The target is a collagen-like protein from the bacterium Pontibacter, shown here in what may be only one domain: MKKILQFILVLAVALGQVSCEGDEGPEGPPGPTGAQGPVGPTGPQGEPGESGAAQVYEFPADFEQDDDGLYSIYINFTANEIEAAESDVVLVYRFRGAYTDDNDTDILLWSPLPETVLLPQNRIFQYSFLHSLAEVLVYIDSQFDLATLSAEDLARYTTNQGFRIVVIPGDFMDGGRTSGPPVDFKNYADVADFFKLTEASVQKIDLK

The binder is a nanobody, numbered sequentially along the chain shown, and it starts as: EVQLVESGGGLVQAGGSLRLSCVASGIKFNTGELAWYRQPPGNERDWVATIYKDNTKYADSVKGRFTVSRDNAKNTLYLQMNSLEPEDTATYYCWDELLEIWGQGTLVTVSS

Co-folded model of the target and the binder:
């Protein structure tokens, strides 16, 4: 078992006494937390340069279940030609889907990890990630047993998923005494605009 | 601006029927997840029905009485409500899961 998964297991050894399980009847899916907010202000533009430019890697993937039942995707940097320095910031986004506006333009939506999914009957799981200098682990942290989902629902959440890994040079975090990142990392469109990440600059990979 | 607008609510006697509509503007509905929720007076918002692609799901309290459907040509989500009960009294909301937006709601009152 990988050391990253063992760290997760050690933290999860705190027995399930934390949640008083299953006393209430089912609730429907949760409502949203308010309407979409306005697009955040444009942050300072980073220097476009040959070294230290932000990179985006996109790949389709299925979650695989390990011996302990954890659904995960393992992304080794060297095996996939992903370059990340020790000081770099690693962000992960999951493809939510596309909508078509009134001009017949398809707009792609990317959610930042961690992403919480709320299901009927007060069932919650989260798409999460951990990373090291050499790898990213994308995994599902679930309050409930995912095997209790129908085969269709399980496939919906665990197969044919799309991800983007964004590697941001650490210079953007070291260059100022201002608090916070130069742009809201929760909004992929703002990240892409700030770092000049176009669809043409996305490096599409088949995971290996 | 992207908006969802519900209509078709009103006062109906127990045992009656209503059809709610939710019309989108600024986007086109597709095969993504759409849902109906309801908020009874003084209570939390409860899930009612979901449509994702061609798959529909219902809360136990409405199974067999309510039908969710969509008509992408009219850019409209529907909720057909039959055999209405006083407990169905609520403000009904349309929800687009992808964009995480709500409509403004339409009030349904079921009198005994």
């Amino acid at each position: 078992m990988k050391k990253i998964l063992q760290f997760i297991l050690v933290l999860a050894v705190a027995l399930g006494q934390v949640s008083c399980e299953g006393d209430e009847g089912p609730e429907g899916p949760p409502g949203p937390t308010g309407a979409q907010g306005p697009v955040g202000p444009t942050g300072p533009q980073g220097e476009p340069g040959e070294s230290g430019a932000a990179q985006v890697y996109e790949f389709p993937a299925d979650f695989e279940q390990d011996d302990d039942g954890l659904y995960s995707i393992y992304i080794n940097f060297t095996a996939n030609e992903i370059e990340a320095a020790e000081s770099d910031v690693v962000l992960v986004y999951r493809f939510r889907g596309a909508y078509t506006d009134d001009n017949d333009t398809d707009i792609l939506l990317w959610s930042p990890l961690p992403e919480t999914v709320l299901l009927p009957q007060n069932r919650i799981f989260q798409y999460s990630f951990l990373h090291s200098l050499a790898e990213v682990l994308v995994y599902i942290d679930s309050q409930f047993d995912l095997a209790t989902l129908s085969a269709e629902d399980l496939a919906r959440y665990t197969t044919n998923q799309g991800f983007r890994i964004v590697v941001i040079p650490g210079d953007f975090m070291d260059g100022g005494r201002t608090s916070g990142p130069p742009v809201d990392f929760k909004n992929y469109a703002d990240v892409a605009d700030f770092f000049k990440l176009t669809e043409a600059s996305v490096q599409k990979i088949d995971l290996k | 601006e992207v908006q969802l607008v519900e209509s078709g609510g009103g006062l109906v006697q127990a045992g009656g029927s209503l059809r709610l509509s939710c019309v989108a503007s600024g986007i086109k509905f597709n095969t993504g997840e759409l849902a109906w929720y309801r908020q009874p007076p003084g209570n939390e918002r409860d899930w009612v029905a979901t449509i994702y692609k061609d798959n529909t799901k219902y809360a136990d309290s409405v199974k067999g009485r309510f039908t969710v459907s969509r008509d992408n040509a009219k850019n409209t989500l529907y909720l057909q409500m039959n055999s209405l009960e006083p407990e169905d009294t609520a403000t009904y909301y349309c929800w687009d899961e992808l964009l995480e937006i709500w409509g403004q709601g339409t009030l349904v009152t079921v009198s005994s």

The site is a mostly stranded surface of the target. R96 to D101 form one edge, with L109, S111, E115, T116 and L118 to P120 nearby, and R156 and Y157 on a helix beside them. It mixes positive charge (R96, R156), negative charge (D101, D102, D104, E115) and greasy or aromatic side chains (Y99, L109, L118). In the starting model, the binder's CDR3 leucine L98 packs across R96 to Y99 and L109. Its E97 and E100 form salt bridges with R96, its E33 with R156, and its K28 with D104. Nobody has measured binding here: the structures and the outcomes alike come from a structure prediction model.

## A lysine and two histidines

What happens when G26→K/E33→H, both in CDR1, join N55→H in CDR2? The mutant is less likely to bind, by the model, so the parent sequence stays as it was. The binder's E33 had a salt bridge with the target's R156, while H33 only packs against that arginine. N55 had hydrogen-bonded to the target's E152, and H55 makes almost no contact. The pose also shifts, costing Y52 and K57 their target contacts. A likely factor is charge: histidine is mostly neutral, so it pairs less well with arginine than glutamate does.

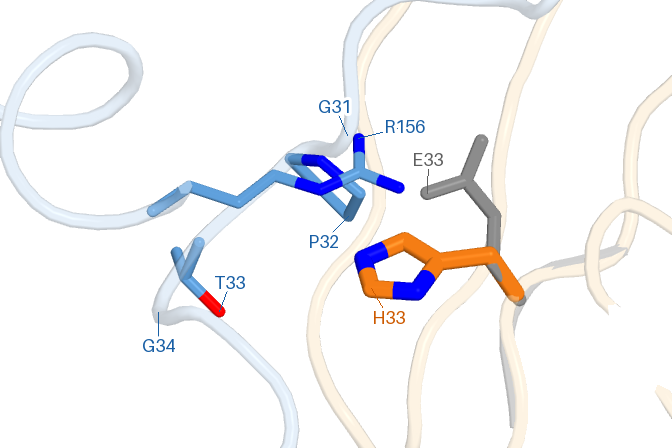
E33→H beside target residues G31, P32, T33, G34 and R156, with the old side chain in gray, the new one in orange and the target in blue. Throughout, dashed lines are the polar contacts of just the one model drawn; the text goes by what most predictions agree on, which may be fewer bonds.

## Two basic residues and an amide

Can G26→K/I27→R in CDR1, together with E100→Q in CDR3, improve the starting design? This mutant outperforms it in silico, and K26, R27 and Q100 carry forward. K26 keeps the backbone hydrogen bond to the target's D102 and now packs on that residue too. R27 still packs on Y99, as I27 did. Q100 swaps a salt bridge with R96 for plain packing, and the binder's L98 gains a backbone hydrogen bond to R96. Added positive charge near the target's aspartates may help, but the three substitutions arrive together and none can be credited alone.

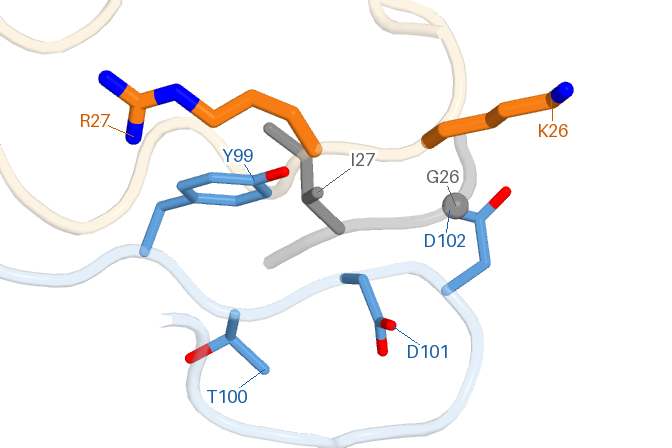
G26→K and I27→R beside target residues Y99, T100, D101 and D102.

## One change in CDR2, two in CDR3

How does the new parent sequence take N55→E/W95→K/L98→F? Very badly: the mutant is predicted to bind far worse, and the model settles on no dependable pose, so there are no new contacts to interpret. In the parent sequence, L98 packs on the target's R96, G97, Y99 and L109, while N55 and W95 contribute little. Phenylalanine is bulkier than leucine and may not fit that spot, though the trial can't separate it from its two companions.

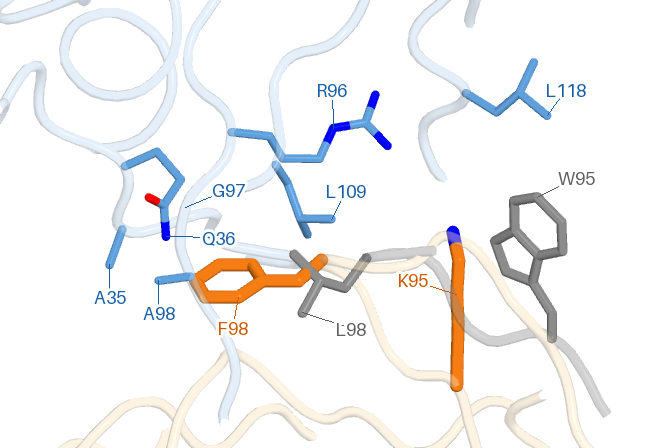
W95→K and L98→F beside target residues A35, Q36, R96, G97, A98, L109 and L118.

## Glutamate to glutamine at 33

Does E33 need its charge? E33→Q on its own leaves predicted binding about level, and the parent sequence is kept. The salt bridge with the target's R156 gives way to a hydrogen bond plus packing on the same residue. The pose moves a little, and the binder's W47 and Q100 pick up hydrogen bonds to N122 and T116. Glutamine is still polar enough to engage an arginine, which probably softens the loss of charge.

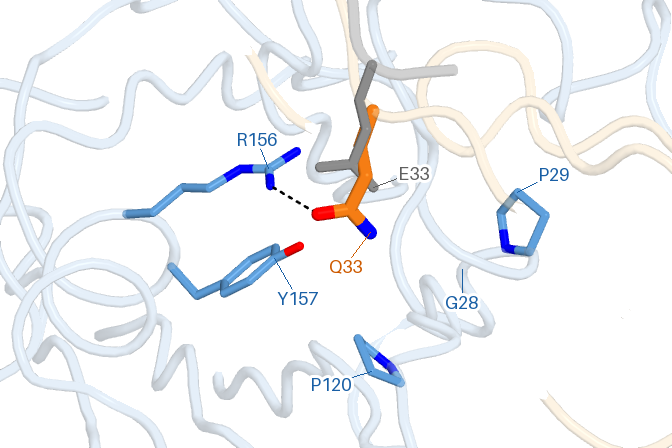
E33→Q beside target residues G28, P29, P120, R156 and Y157.

## Asparagine, tryptophan, alanine

What if T31→N/E33→W in CDR1 meet L98→A in CDR3? Predicted binding collapses, with no trustworthy pose, and nothing is carried forward. Three parent contacts are put at risk: T31's side-chain hydrogen bond to the backbone of the target's A98, E33's salt bridge with R156, and L98's packing around R96 and L109. Alanine is much smaller than leucine and would fill less of that surface, which may be part of the problem.

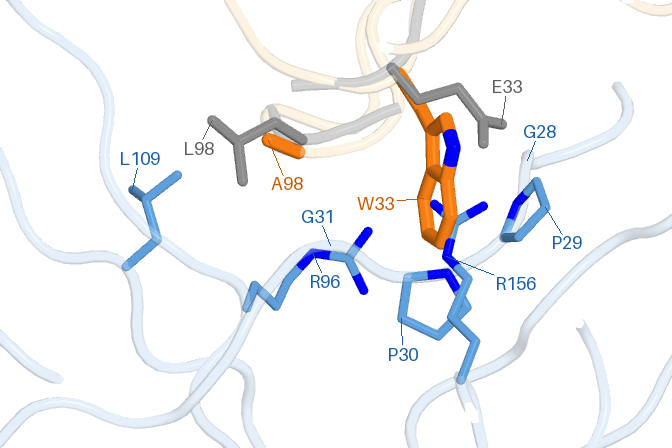
E33→W and L98→A, laid onto the earlier design's pose, beside target residues G28, P29, P30, G31, R96, L109 and R156.

## Glutamate to serine at 97

E97 in CDR3 holds the target's R96 through a salt bridge and a backbone hydrogen bond. What does E97→S do? It is predicted to strengthen binding, and S97 joins the parent sequence. That is surprising, because S97 hardly contacts R96 at all. W47 and Q100 gain hydrogen bonds to N122 and T116, but E33→Q brought the same two without any benefit. The contacts don't explain this improvement. They do show that a visible salt bridge isn't always worth keeping.

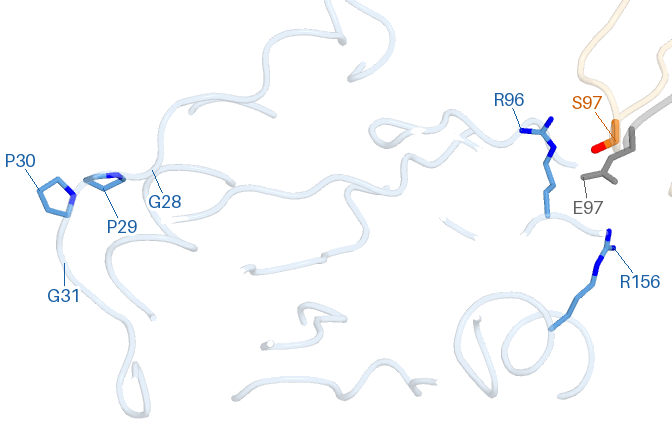
E97→S beside target residues G28, P29, P30, G31, R96 and R156.

## Threonine and two valines

Can K28→T/T31→V in CDR1 and L98→V in CDR3 be tolerated? By the model they can't: the mutant is far less likely to bind, has no reliable pose, and is dropped. K28 pairs backbone to backbone with the target's T100, packs on it, and forms a salt bridge with D104. Threonine carries no charge to offer D104, which is one plausible cost. The smaller valine at 98 is another, and the trial doesn't separate them.

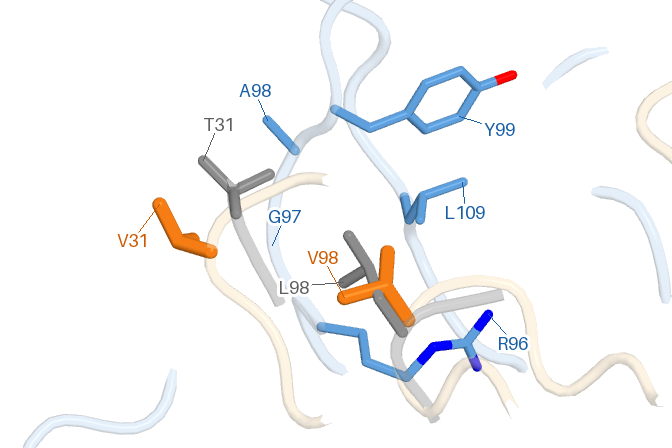
T31→V and L98→V, laid onto the earlier design's pose, beside target residues R96, G97, A98, Y99 and L109.

## Reversing the charge at 26

What follows from K26→E/R27→G in CDR1 with Q100→M in CDR3? The mutant badly underperforms in silico and the parent sequence stands. No dependable pose emerges. Before the change, K26 sits at the target's D102, R27 packs on Y99, and Q100 touches R96 and T116. Glutamate near D102 would place like charges together, a probable handicap, though glycine and methionine change the surface as well.

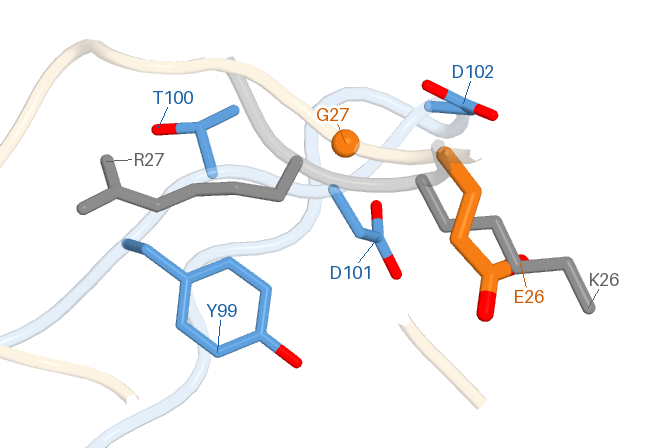
K26→E and R27→G, laid onto the earlier design's pose, beside target residues Y99, T100, D101 and D102.

## Removing one hydroxyl

Does the hydroxyl of Y52, in CDR2, matter? Y52→F alone is predicted to weaken binding, so tyrosine stays. Both rings pack on the target's R156, and the pose shifts somewhat. The only chemical difference is the polar hydroxyl, yet the listed contacts don't show what it was doing.

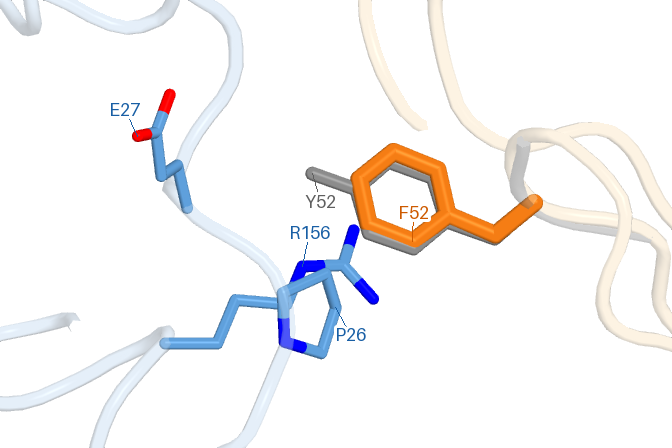
Y52→F beside target residues P26, E27 and R156.

## Histidine, tryptophan, valine

How does K26→H fare alongside Y52→W in CDR2 and L98→V in CDR3? The model expects much weaker binding and offers no credible pose, so the parent sequence is unchanged. The substitutions hit three contact points at once: D102, R156 and the surface around R96 and L109. Tryptophan is larger than tyrosine and valine smaller than leucine, so a poorer fit is likely, but the blame can't be divided.

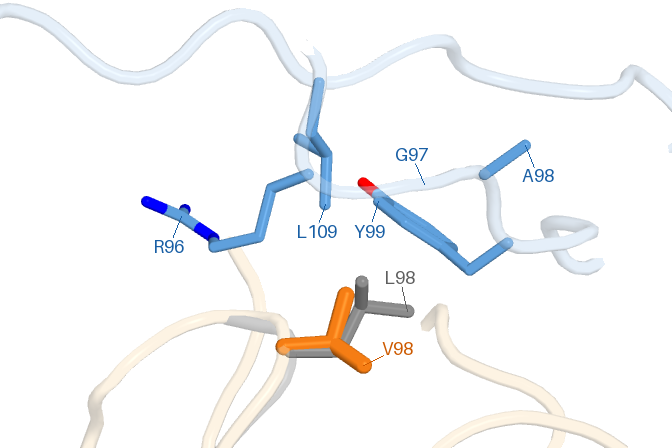
L98→V, laid onto the earlier design's pose, beside target residues R96, G97, A98, Y99 and L109.

## Two tyrosines and an asparagine

Would more aromatic surface help, through K26→N/E33→Y in CDR1 and Q100→Y in CDR3? This mutant is predicted to bind far worse, again without a settled pose, and is set aside. E33 had its salt bridge with the target's R156, and Q100 packed on R96 and hydrogen-bonded to the backbone of T116. Tyrosine has no negative charge for R156, which may contribute.

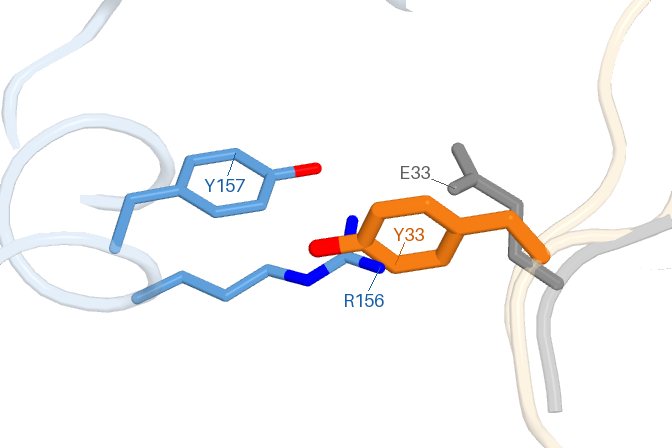
E33→Y, laid onto the earlier design's pose, beside target residues R156 and Y157.

## Polar swaps in CDR1, a smaller ring in CDR3

Can K26→N/K28→Q and W95→F preserve the interface? Much of it survives, yet the mutant underperforms in silico and isn't adopted. N26 keeps the backbone hydrogen bond to the target's D102, and F95 still packs on L118 as W95 did. Q28 keeps its pairing with T100 but replaces the D104 salt bridge with hydrogen bonds to D101 and D104. Losing the charge attraction to D104 is a reasonable suspect, not a proven one.

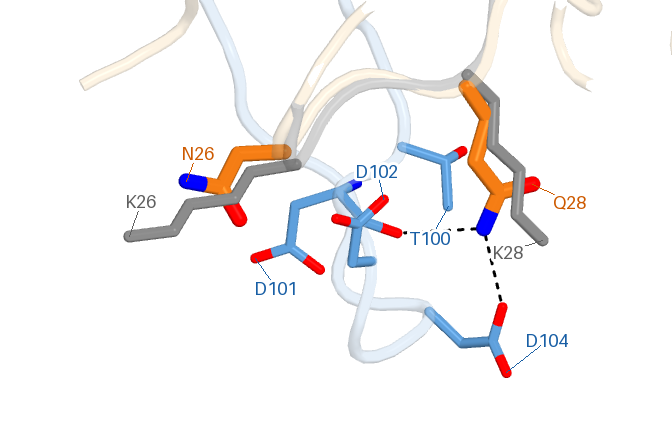
K26→N and K28→Q beside target residues T100, D101, D102 and D104.

## Proline, histidine, glutamine

What do F29→P/N30→H in CDR1 and K57→Q in CDR2 bring? The mutant is more likely to bind, by the model, and P29, H30 and Q57 enter the parent sequence. Positions 29 and 30 have no steady target contact before or after. Q57 still packs on the target's P120 but gives up K57's salt bridge with D153, and T31 loses its hydrogen bond to A98. On contacts alone the interface looks poorer, so they don't account for the gain.

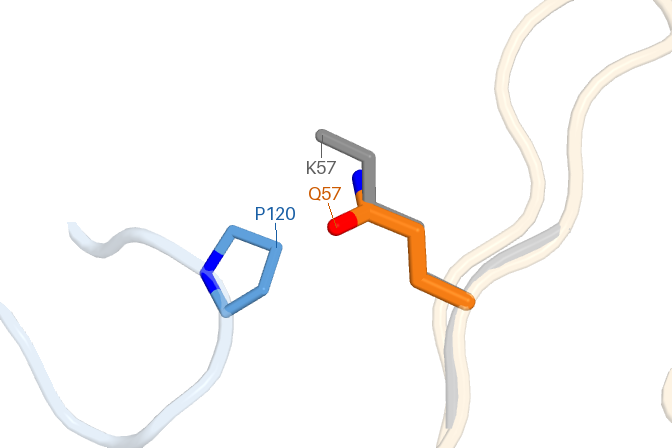
K57→Q beside target residue P120.

## Three branched side chains

Is a greasier surface welcome, with T50→I in CDR2 and S97→V/L98→I in CDR3? Predicted binding drops sharply, no firm pose appears, and the parent sequence holds. T50 and S97 touch the target only lightly, whereas L98 is deeply involved with R96, G97 and L109. Isoleucine matches leucine in size but branches differently, so shape may matter here.

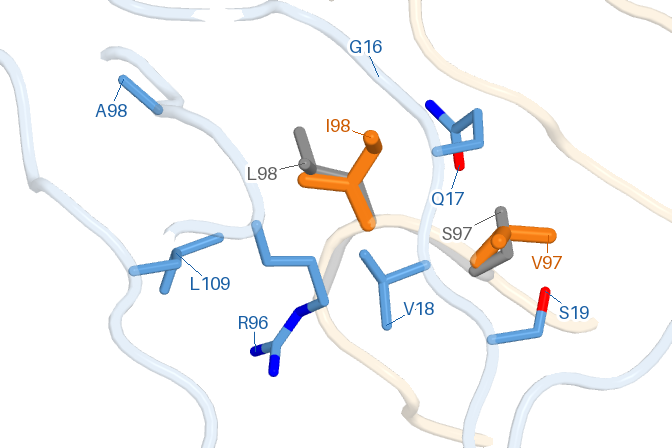
S97→V and L98→I, laid onto the earlier design's pose, beside target residues G16, Q17, V18, S19, R96, A98 and L109.

## A new acid facing R156

Could K26→F, Y52→D in CDR2 and S97→N in CDR3 pay off? The mutant is far less likely to bind, by the model, and is discarded. This time there is a pose to read: D52 forms a salt bridge with the target's R156, where Y52 had packed. F26 and N97 make only faint contacts. Aspartate lacks tyrosine's broad aromatic ring, and the new charge pair evidently doesn't rescue the trio.

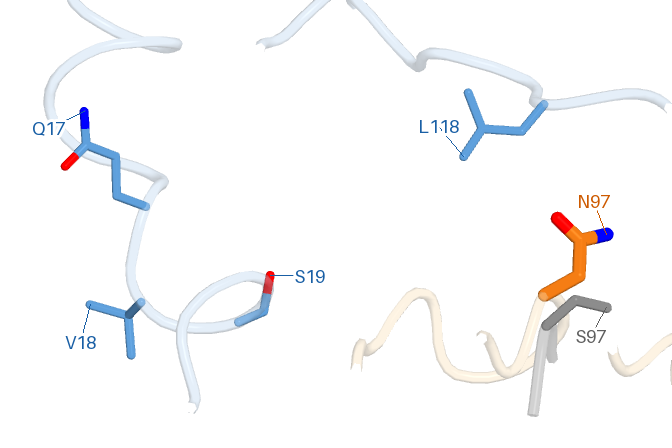
S97→N beside target residues Q17, V18, S19 and L118.

## Acids back in CDR3

What if E33→Q is combined with S97→E/Q100→E, which restore the original CDR3 acids? The model predicts far weaker binding, and the parent sequence remains. Both glutamates form salt bridges with the target's R96, but E100 also lies near E115, and that like-charge contact probably hurts. Q33 loses its hold on R156, and K28 loses its backbone pairing with T100.

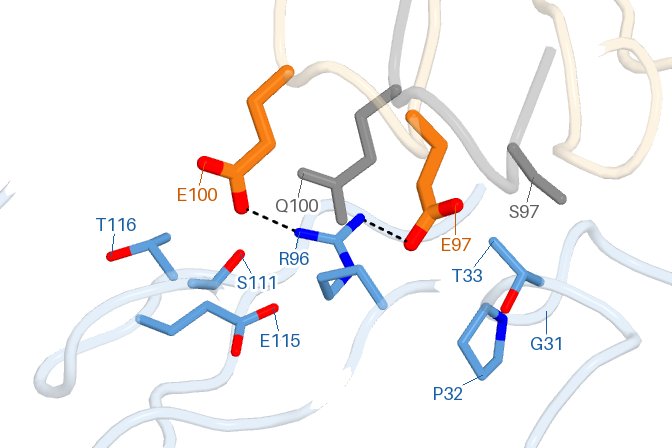
S97→E and Q100→E beside target residues G31, P32, T33, R96, S111, E115 and T116.

## The best design

The overall best is the F29→P/N30→H/K57→Q mutant, which also carries K26, R27, S97 and Q100. It is predicted to bind far better than the starting design: EVQLVESGGGLVQAGGSLRLSCVASKRKPHTGELAWYRQPPGNERDWVATIYKDNTQYADSVKGRFTVSRDNAKNTLYLQMNSLEPEDTATYYCWDSLLQIWGQGTLVTVSS

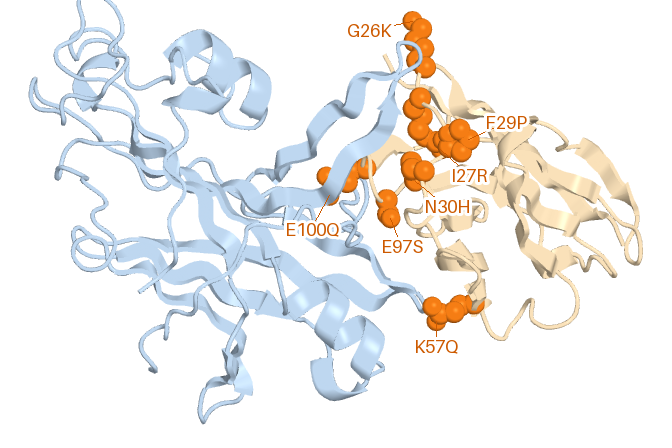
The whole final complex, with the target in pale blue, the binder in pale orange and the side chains that differ from the start as orange spheres.

## What this target wants from a binder

The predictions favor a leucine at 98, set against the target's R96, G97 and L109. Alanine, valine, isoleucine and phenylalanine all appear in mutants that fare far worse, though never alone.

At 52 they favor tyrosine against R156. Phenylalanine alone is worse, and tryptophan and aspartate fail in company. At 33, a polar partner for R156 suits best: glutamine alone matches glutamate, while histidine, tryptophan and tyrosine occur only in losing groups.

Facing the target's aspartates, lysine at 28 looks worth keeping, since both groups that replace it do worse. Lysine at 26 and arginine at 27 arrived in a winning group, and no later group that changes them wins.

Around R96, avoid adding acids just because an arginine is there. Serine at 97 beats glutamate in a clean test, and glutamine at 100 came with an improvement. Restoring both acids, alongside a change at 33, goes with a large predicted loss. Count the contacts, but don't assume that more salt bridges mean a better binder.